The starting design is an 83-residue minibinder against an F-box domain-containing protein from Brassicaceae. Its fourth strand pairs with a target strand, and its helix lies over the neighbouring side chains. All structures and changes in binding here are predictions, not measurements.

Target: MSSPKSSSSESSSPPTSFSSLPFDVALNCWARVSRIHYPTLFLVSKNLRSLIASPELEATRLRIGITEDFVCLDLNKKNPNPSWFILSSTPKQQKLLPIPSFPYQHPKYSTILLVDSLIYIIGGIVNRQRSNRVLILNSLSHQWSSLPNIAPTSSFSSR

Starting design: MSEENSPKLVRIIPEGGEARVEITDQETGETTERRLPAPGLPSEELRPVIIMLPGPGSEVTDEFLRRVLELVKEVVEEILEEQ

Here is the predicted structure of the unmutated complex.
């Protein structure tokens, strides 16, 4: 009876032990995964979390020709909030992949900046009034935050 | 020196059968402008489309913009048909 451990599982299914691969091989594998899946990968292991956040992964993605950009669509009457997407471009095709929406009112006409992995959405108009708020979309985790903070549990108390 | 893929902010402004495209280099702040045909883009309902290119990778060519507009048009048509 052959040992069940260390069997060759590398070629037939998604790797269950990517941490056993050389770093360069792991980089090449993970560089082909769309950023739309990064929030899930953040939760798998400490090694994957570090890899996904690494500049080496970003360089590898560029080298193999995978680009992902961010698109915001705003439809006045139909869509009460602007919608964000990842524009995923591979050599074969391009796709718009939706990102979860900001759970509160998203301003319109904001100033938008990308710094490192964070998209800042500054000011703009909410309910026909100028907003003093800054929204932040983390492009790796797809999580929203704001300044001042609107925590779901703290927003129902008087502040 | 080759700095061709700095981060960019692109605004695509629908203008009835045409789109005005503003491309801002986020390192220098310089903005350039182009125009493209955009038949079928609903200029009355659609606010400017914002594209953030985090740099190096995508080059903002007319072909790139045409492909993005086609994808946007498909998504917009699906949303509007749900009324």
């Amino acid at each position: 009876m052959s040992s069940p451990k260390s069997s060759s599982s590398e070629s037939s299914s998604p790797p269950t032990s990517f941490s056993s691969l050389p770093f360069d091989v792991a980089l090449n594998c993970w560089a082909r995964v769309s950023r739309i899946h990064y929030p899930t990968l953040f939760l798998v292991s400490k090694n994957l979390r570090s890899l996904i956040a690494s500049p080496e992964l970003e360089a590898t993605r560029l080298r193999i020709g995978i680009t992902e950009d961010f698109v915001c669509l705003d439809l006045n009457k139909k869509n009460p909030n602007p919608s964000w997407f990842i524009l995923s471009s591979t050599p074969k095709q391009q796709k718009l992949l939706p990102i979860p929406s900001f759970p509160y009112q998203h301003p319109k006409y904001s100033t938008i900046l990308l710094v490192d992995s964070l998209i800042y959405i500054i000011g703009g108009i909410v309910n026909r009034q100028r907003s003093n708020r800054v929204l932040i979309l983390n492009s790796l985790s797809h999580q929203w935050s704001s300044l001042p903070n609107i925590a779901p549990t703290s927003s129902f108390s008087s502040r | 020196m080759s700095e061709e893929n700095s981060p960019k902010l692109v605004r695509i402004i629908p203008e009835g059968g045409e789109a005005r495209v503003e491309i801002t280099d986020q390192e220098t702040g310089e903005t350039t402008e182009r125009r493209l045909p955009a038949p079928g883009l609903p200029s009355e309902e659609l606010r400017p489309v914002i594209i953030m290119l985090p740099g190096p990778g995508s080059e903002v060519t007319d072909e790139f913009l045409r492909r993005v507009l086609e994808l946007v048009k498909e998504v917009v048509e699906e949303i509007l048909e749900e009324q």

Binder E45, R47, I50 and M52 make backbone hydrogen bonds to target N76, D74, C72 and F70, respectively. From the binder's helix, F64, L71, V72, V75, V76 and I79 cover a largely hydrophobic surface that includes target L73, L75, F85, L87 and L96.

Step 1 makes the binder replacements E45->N/R47->S/M52->L. Besides their backbone bonds, R47 touches target D74, N76 and Y109, and M52 touches target F70, I112, L113 and L114. Predicted affinity, set against the start, comes out even. All three positions lose their firm contacts, but binder V49 and I51 now pair with target D74 and C72, so a shifted strand register may compensate.

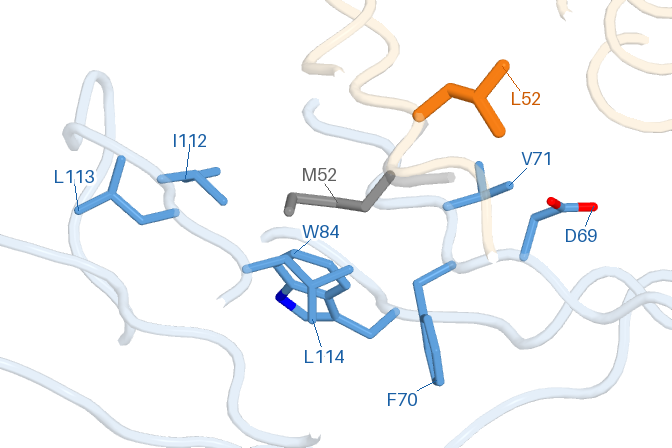
M52->L near target F70, I112 and L114, with the old side chain gray, the new one orange and target residues blue. Only one of the repeated predictions is pictured each time, with dashes for its possible hydrogen bonds; the text goes by what most predictions agree on, which may be fewer bonds.

Step 2 tries E44->G/Q83->R on the start, still the working design, where these loop residues only graze target N76 and K78. Computed affinity seems the same. G44 has no steady contact and R83 merely brushes target K78, so probably little is at stake.

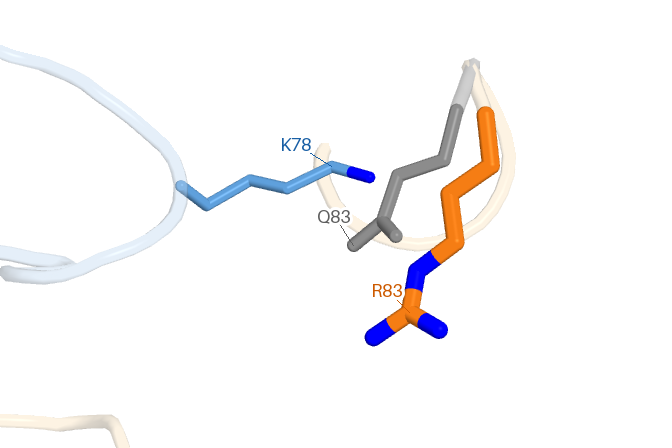
Q83->R beside target K78.

Step 3 is E45->S/R47->H/V68->I. E45 and R47 pair with target N76 and D74, while V68 scarcely reaches target L87. The mutant is expected to bind much as the working design does. Both backbone bonds survive, H47 hydrogen-bonds to target Y109 as arginine did, and I68 meets target L87. The replacements appear largely to reproduce the existing interface.

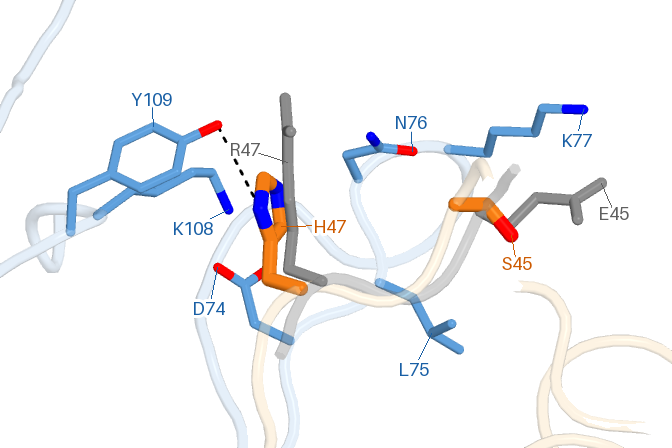
R47->H and E45->S with target D74, N76, K77 and Y109.

Step 4, L71->F/I79->F, enlarges two helix residues: L71 lies against target Q94, K95 and L96, and I79 against target L75. The change is predicted to be neutral for binding. F71 trades target K95 for L87, and F79 adds target K78 and N79. This surface apparently accommodates aromatic rings without rewarding them.

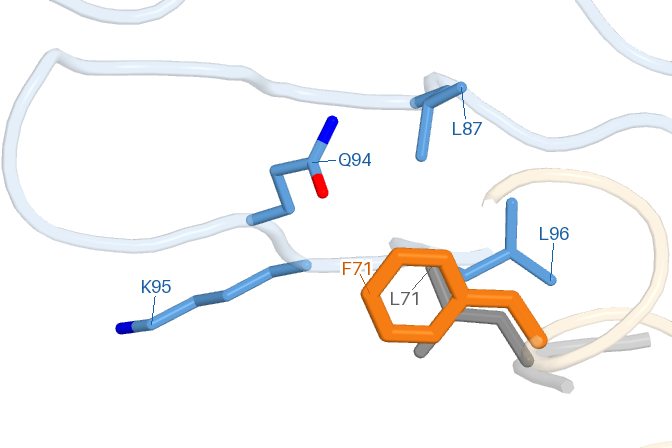
L71->F among target L87, Q94, K95 and L96.

Step 5 is L46->F/M52->R/R67->K. L46 touches target L75, M52 sits in the hydrophobic patch by target F70, and R67 hydrogen-bonds to target Q94. Modelling leaves the interface about as strong as before. R52 gives up the patch and its backbone bond for a salt bridge with target D69. That bridge, and new contacts from binder P7, L9 and Q26 around the patch, may offset the loss.

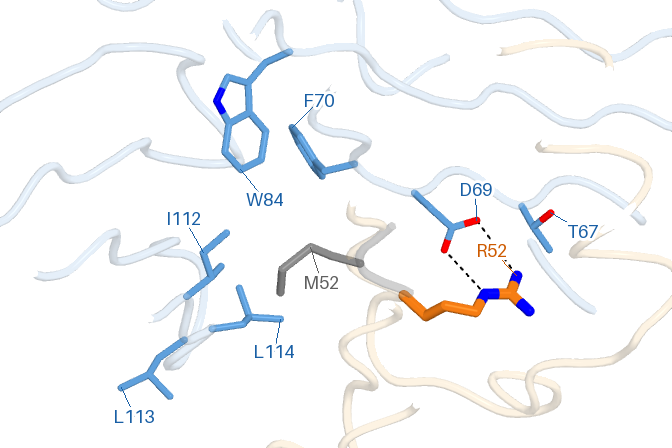
M52->R with target D69, F70, I112 and L114.

Step 6 is Q26->L/M52->V. Loop residue Q26 skims target I112, L113 and L114, all of which M52 contacts. The variant's predicted affinity comes out ahead, and it becomes the working design. V52 keeps the backbone bond to target F70 and nestles against target W84, L114 and I119, while binder L26 and P7 also meet L114. Valine favors strands and plausibly fits this patch well, though neither replacement is tested alone.

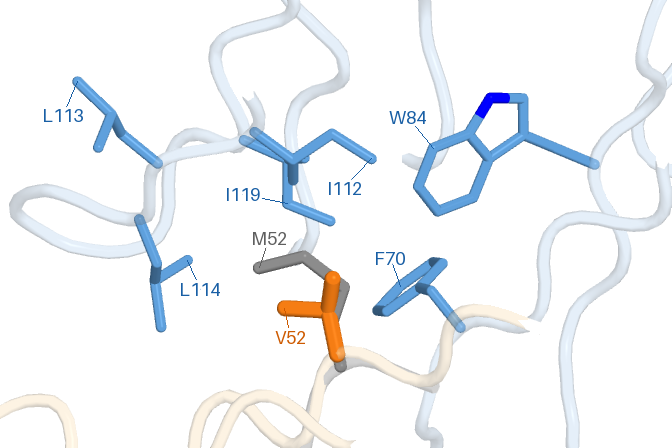
M52->V with target F70, W84, L114 and I119.

Step 7 is R47->A/R67->K/V75->K. R47 contacts target D74, N76 and Y109, R67 target Q94, and V75 target L73 and F85. Modelled affinity appears unchanged. A47 retains the backbone bond to target D74, and both lysines keep their predecessors' partners, presumably through their aliphatic stems. At binder position 47, the long side chain looks dispensable.

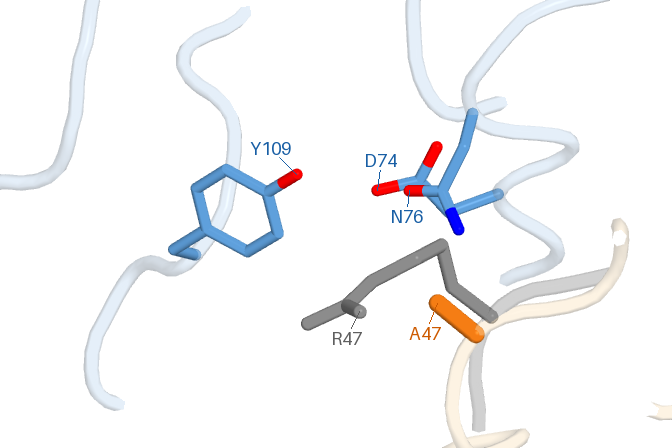
R47->A beside target D74, N76 and Y109.

Step 8 is E45->T/P48->S, where E45 pairs with target N76 and P48 lightly touches target C72. By prediction, the mutant should bind about as the working design does, and it is set aside. Serine supplies the backbone NH that proline lacks, and S48 pairs with target D74. Binder V52 and V76 lose contact with target L114 and L75, respectively, perhaps cancelling that gain.

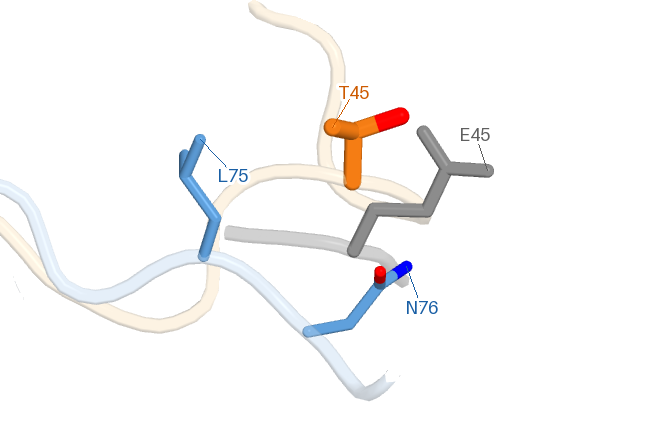
E45->T beside target L75 and N76.

Step 9, L53->K/V72->I, alters residues resting on target D69 and L73, respectively. The computed effect on binding is neutral. I72 keeps its partner and K53 forms a salt bridge with target D69, but binder S58 loses its hydrogen bonds to target T67 and D69. One polar interaction may simply be displacing others.

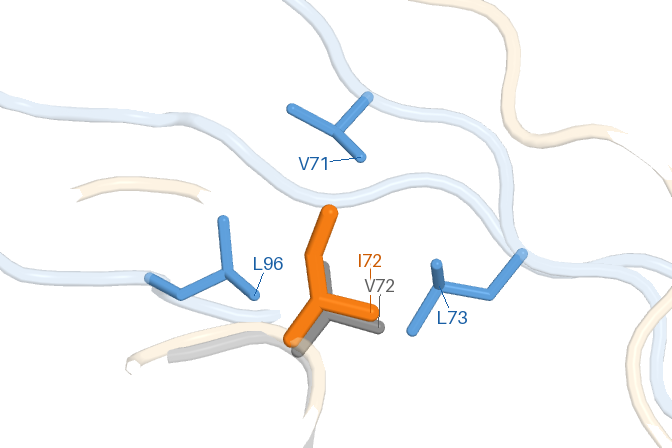
V72->I near target V71, L73 and L96.

Step 10 is L46->K/R47->N/V52->F. L46 covers target L75, R47 pairs with target D74, and V52 sits against target W84, L114 and I119. The model indicates a weaker interface. K46 has no steady partner, N47 keeps only a hydrogen bond to target Y109, and F52 leaves the patch. Backbone pairing is lost at binder positions 45, 47 and 52. The ring may be too bulky, though losing the leucine could also contribute.

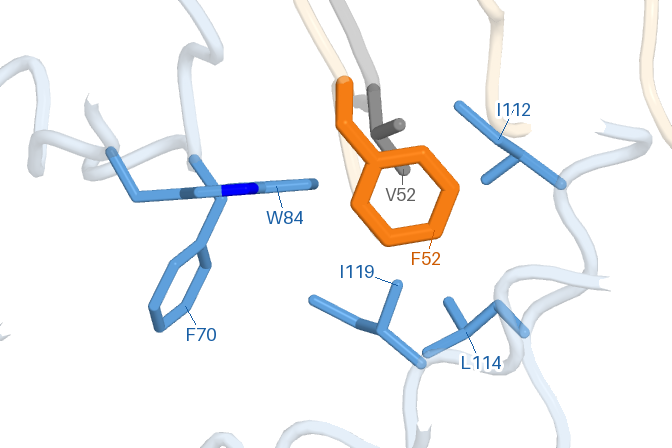
V52->F with target F70, W84, L114 and I119.

Step 11 is R47->K/V72->S. R47 lies along target D74, N76 and Y109, and V72 against target L73. Predicted affinity comes out far behind the working design's. No reliable pose emerges, so contacts cannot explain the drop. Because binder position 47 accepts varied side chains in other steps, the likelier cause is a small polar serine in the helix's hydrophobic face.

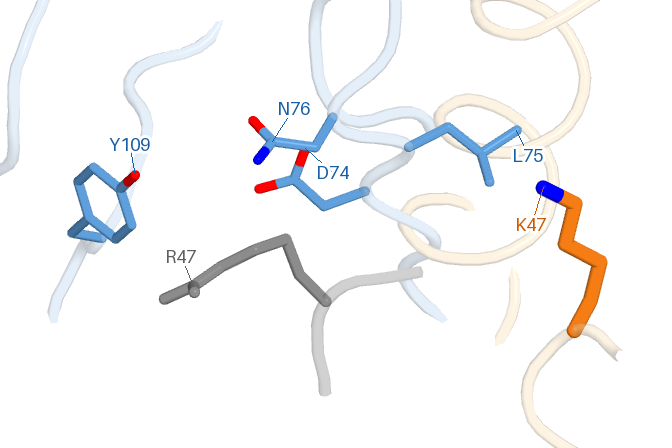
R47->K, with the variant laid onto the earlier design's pose, near target D74, N76 and Y109.

Step 12 is L9->Y/P48->H/P54->V. L9 and P48 just reach target I112 and C72, respectively, and P54 contacts target F70, L114 and S139. Computed affinity appears lower than the working design's. Y9 meets target I112, H48 pairs with target D74, and V54 still touches target F70 and L114. Binder P7 and L26 come away from target L114, however, and removing two prolines may loosen the backbone.

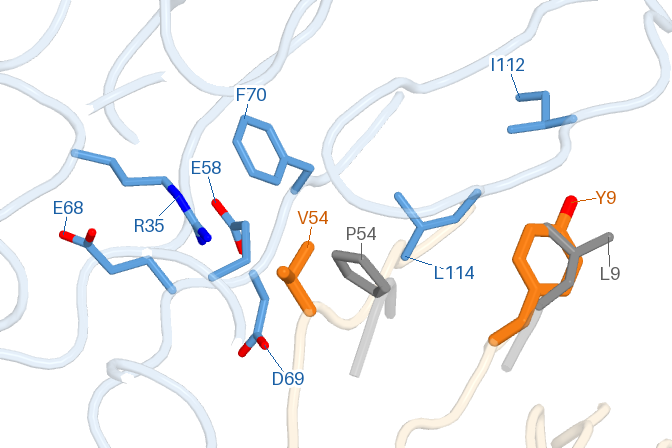
P54->V and L9->Y with target F70, I112 and L114.

Step 13 is R47->Y/V49->W/I50->V. R47 and I50 pair with target D74 and C72, and V49 touches target L73. The mutant is expected to bind about as avidly as the working design. The pose shifts, with binder W49 and I51 taking over those pairings. As in step 1, the strand seems able to adopt another register at little cost.

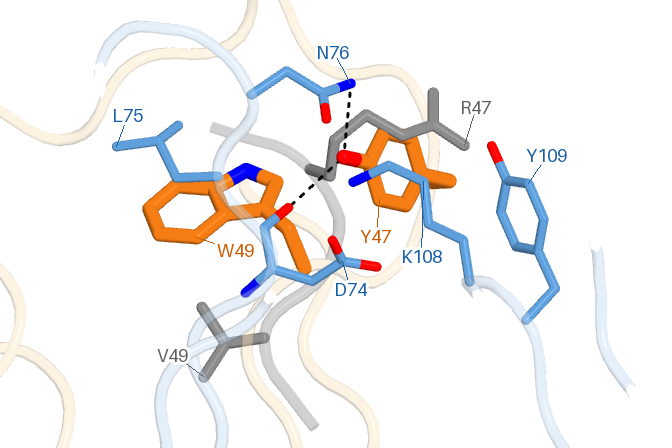
R47->Y and V49->W, with the old binder laid onto the new pose, near target D74, N76 and Y109.

Step 14 is E45->T/P48->S/L53->I. E45 pairs with target N76, P48 grazes target C72, and L53 rests on target D69. The change is predicted to help binding, and all three replacements enter the working design. T45 and I53 keep those partners, and S48 pairs with target D74. Binder R47 gains a salt bridge to target D74, R11 a hydrogen bond to the backbone of target S110, and L9 a contact with target I112, although some packing on target L114 and F70 is lost. Only I53 distinguishes this variant from step 8, so it makes the difference in this background, possibly because a beta-branched residue steadies the strand.

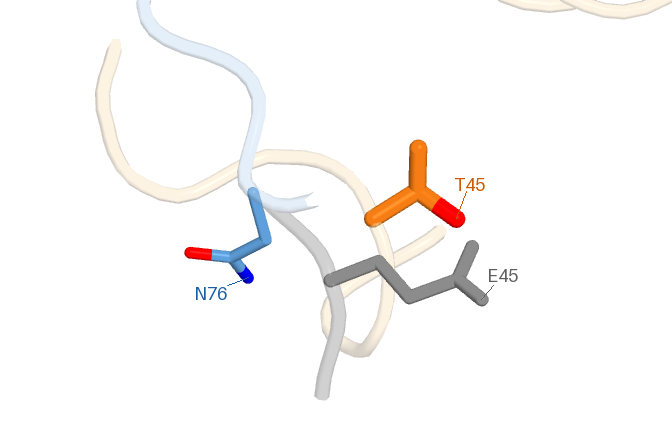
E45->T beside target N76.

Step 15 is V49->I/V52->E/V72->I. V49 and V72 both touch target L73, while V52 contacts target W84, L114 and I119. The modelled interface is greatly weakened. Both isoleucines stay on target L73. E52 keeps its backbone bond but trades target W84 and L114 for I112, and binder R11, R47 and R67 lose hydrogen bonds. A carboxylate held in a hydrophobic patch is the likeliest cost, whereas the arginine in step 5 left the patch and found an opposite charge.

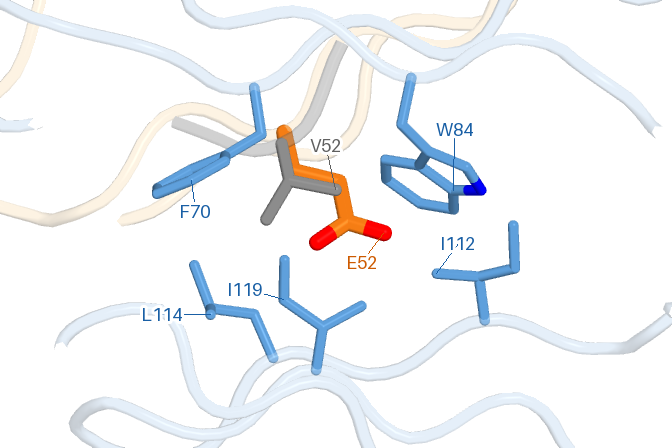
V52->E among target F70, W84, I112, L114 and I119.

Step 16, V49->A/I51->V, shortens strand residues that lie against target L73 and V71, respectively. Predicted affinity comes out behind the working design's. V51 keeps its partner, but A49 hardly reaches target L73, and binder R11 and R67 again lose hydrogen bonds. Thinner hydrophobic packing along the paired strands is a plausible reason.

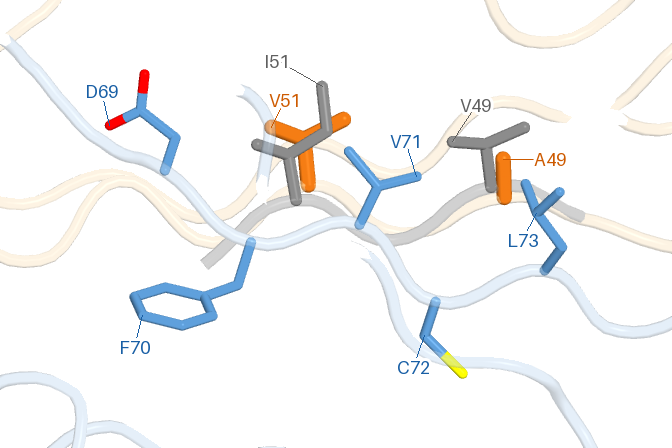
I51->V and V49->A along target V71, C72 and L73.

The best design is that of step 14, carrying Q26->L/E45->T/P48->S/M52->V/L53->I. It is predicted to bind far better than the start, with a confidently modelled interface.

Final design: MSEENSPKLVRIIPEGGEARVEITDLETGETTERRLPAPGLPSETLRSVIIVIPGPGSEVTDEFLRRVLELVKEVVEEILEEQ

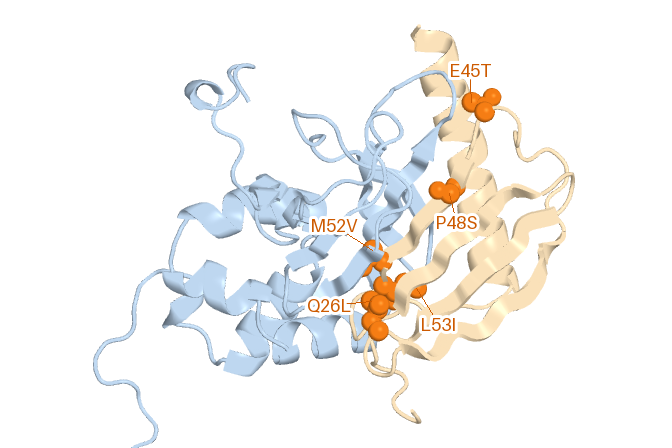
The whole final complex, with the target pale blue, the binder pale orange and side chains that differ from the start as orange spheres.

The predictions favor a binder that pairs its backbone along target F70 to N76, here through positions 45, 47, 48, 50 and 52. Along that strand they favor beta-branched hydrophobic residues: V49 on target L73, I50 on target I112, I51 on target V71, a compact V52 against target W84, L114 and I119, and I53 beside target D69, in company with T45 and S48. Binder position 47 accepts many side chains. On the helix, positions 64, 71, 72, 75 and 79 suit side chains that offer nonpolar surface to target L73, L75, F85, L87 and L96.

Variants with larger helix aromatics or salt bridges to target D69 bring no predicted gain. The replacements to avoid, each inferred from steps that changed several residues, are glutamate or a bulky ring at binder position 52, a small polar residue at 72, and shortened side chains at 49 and 51.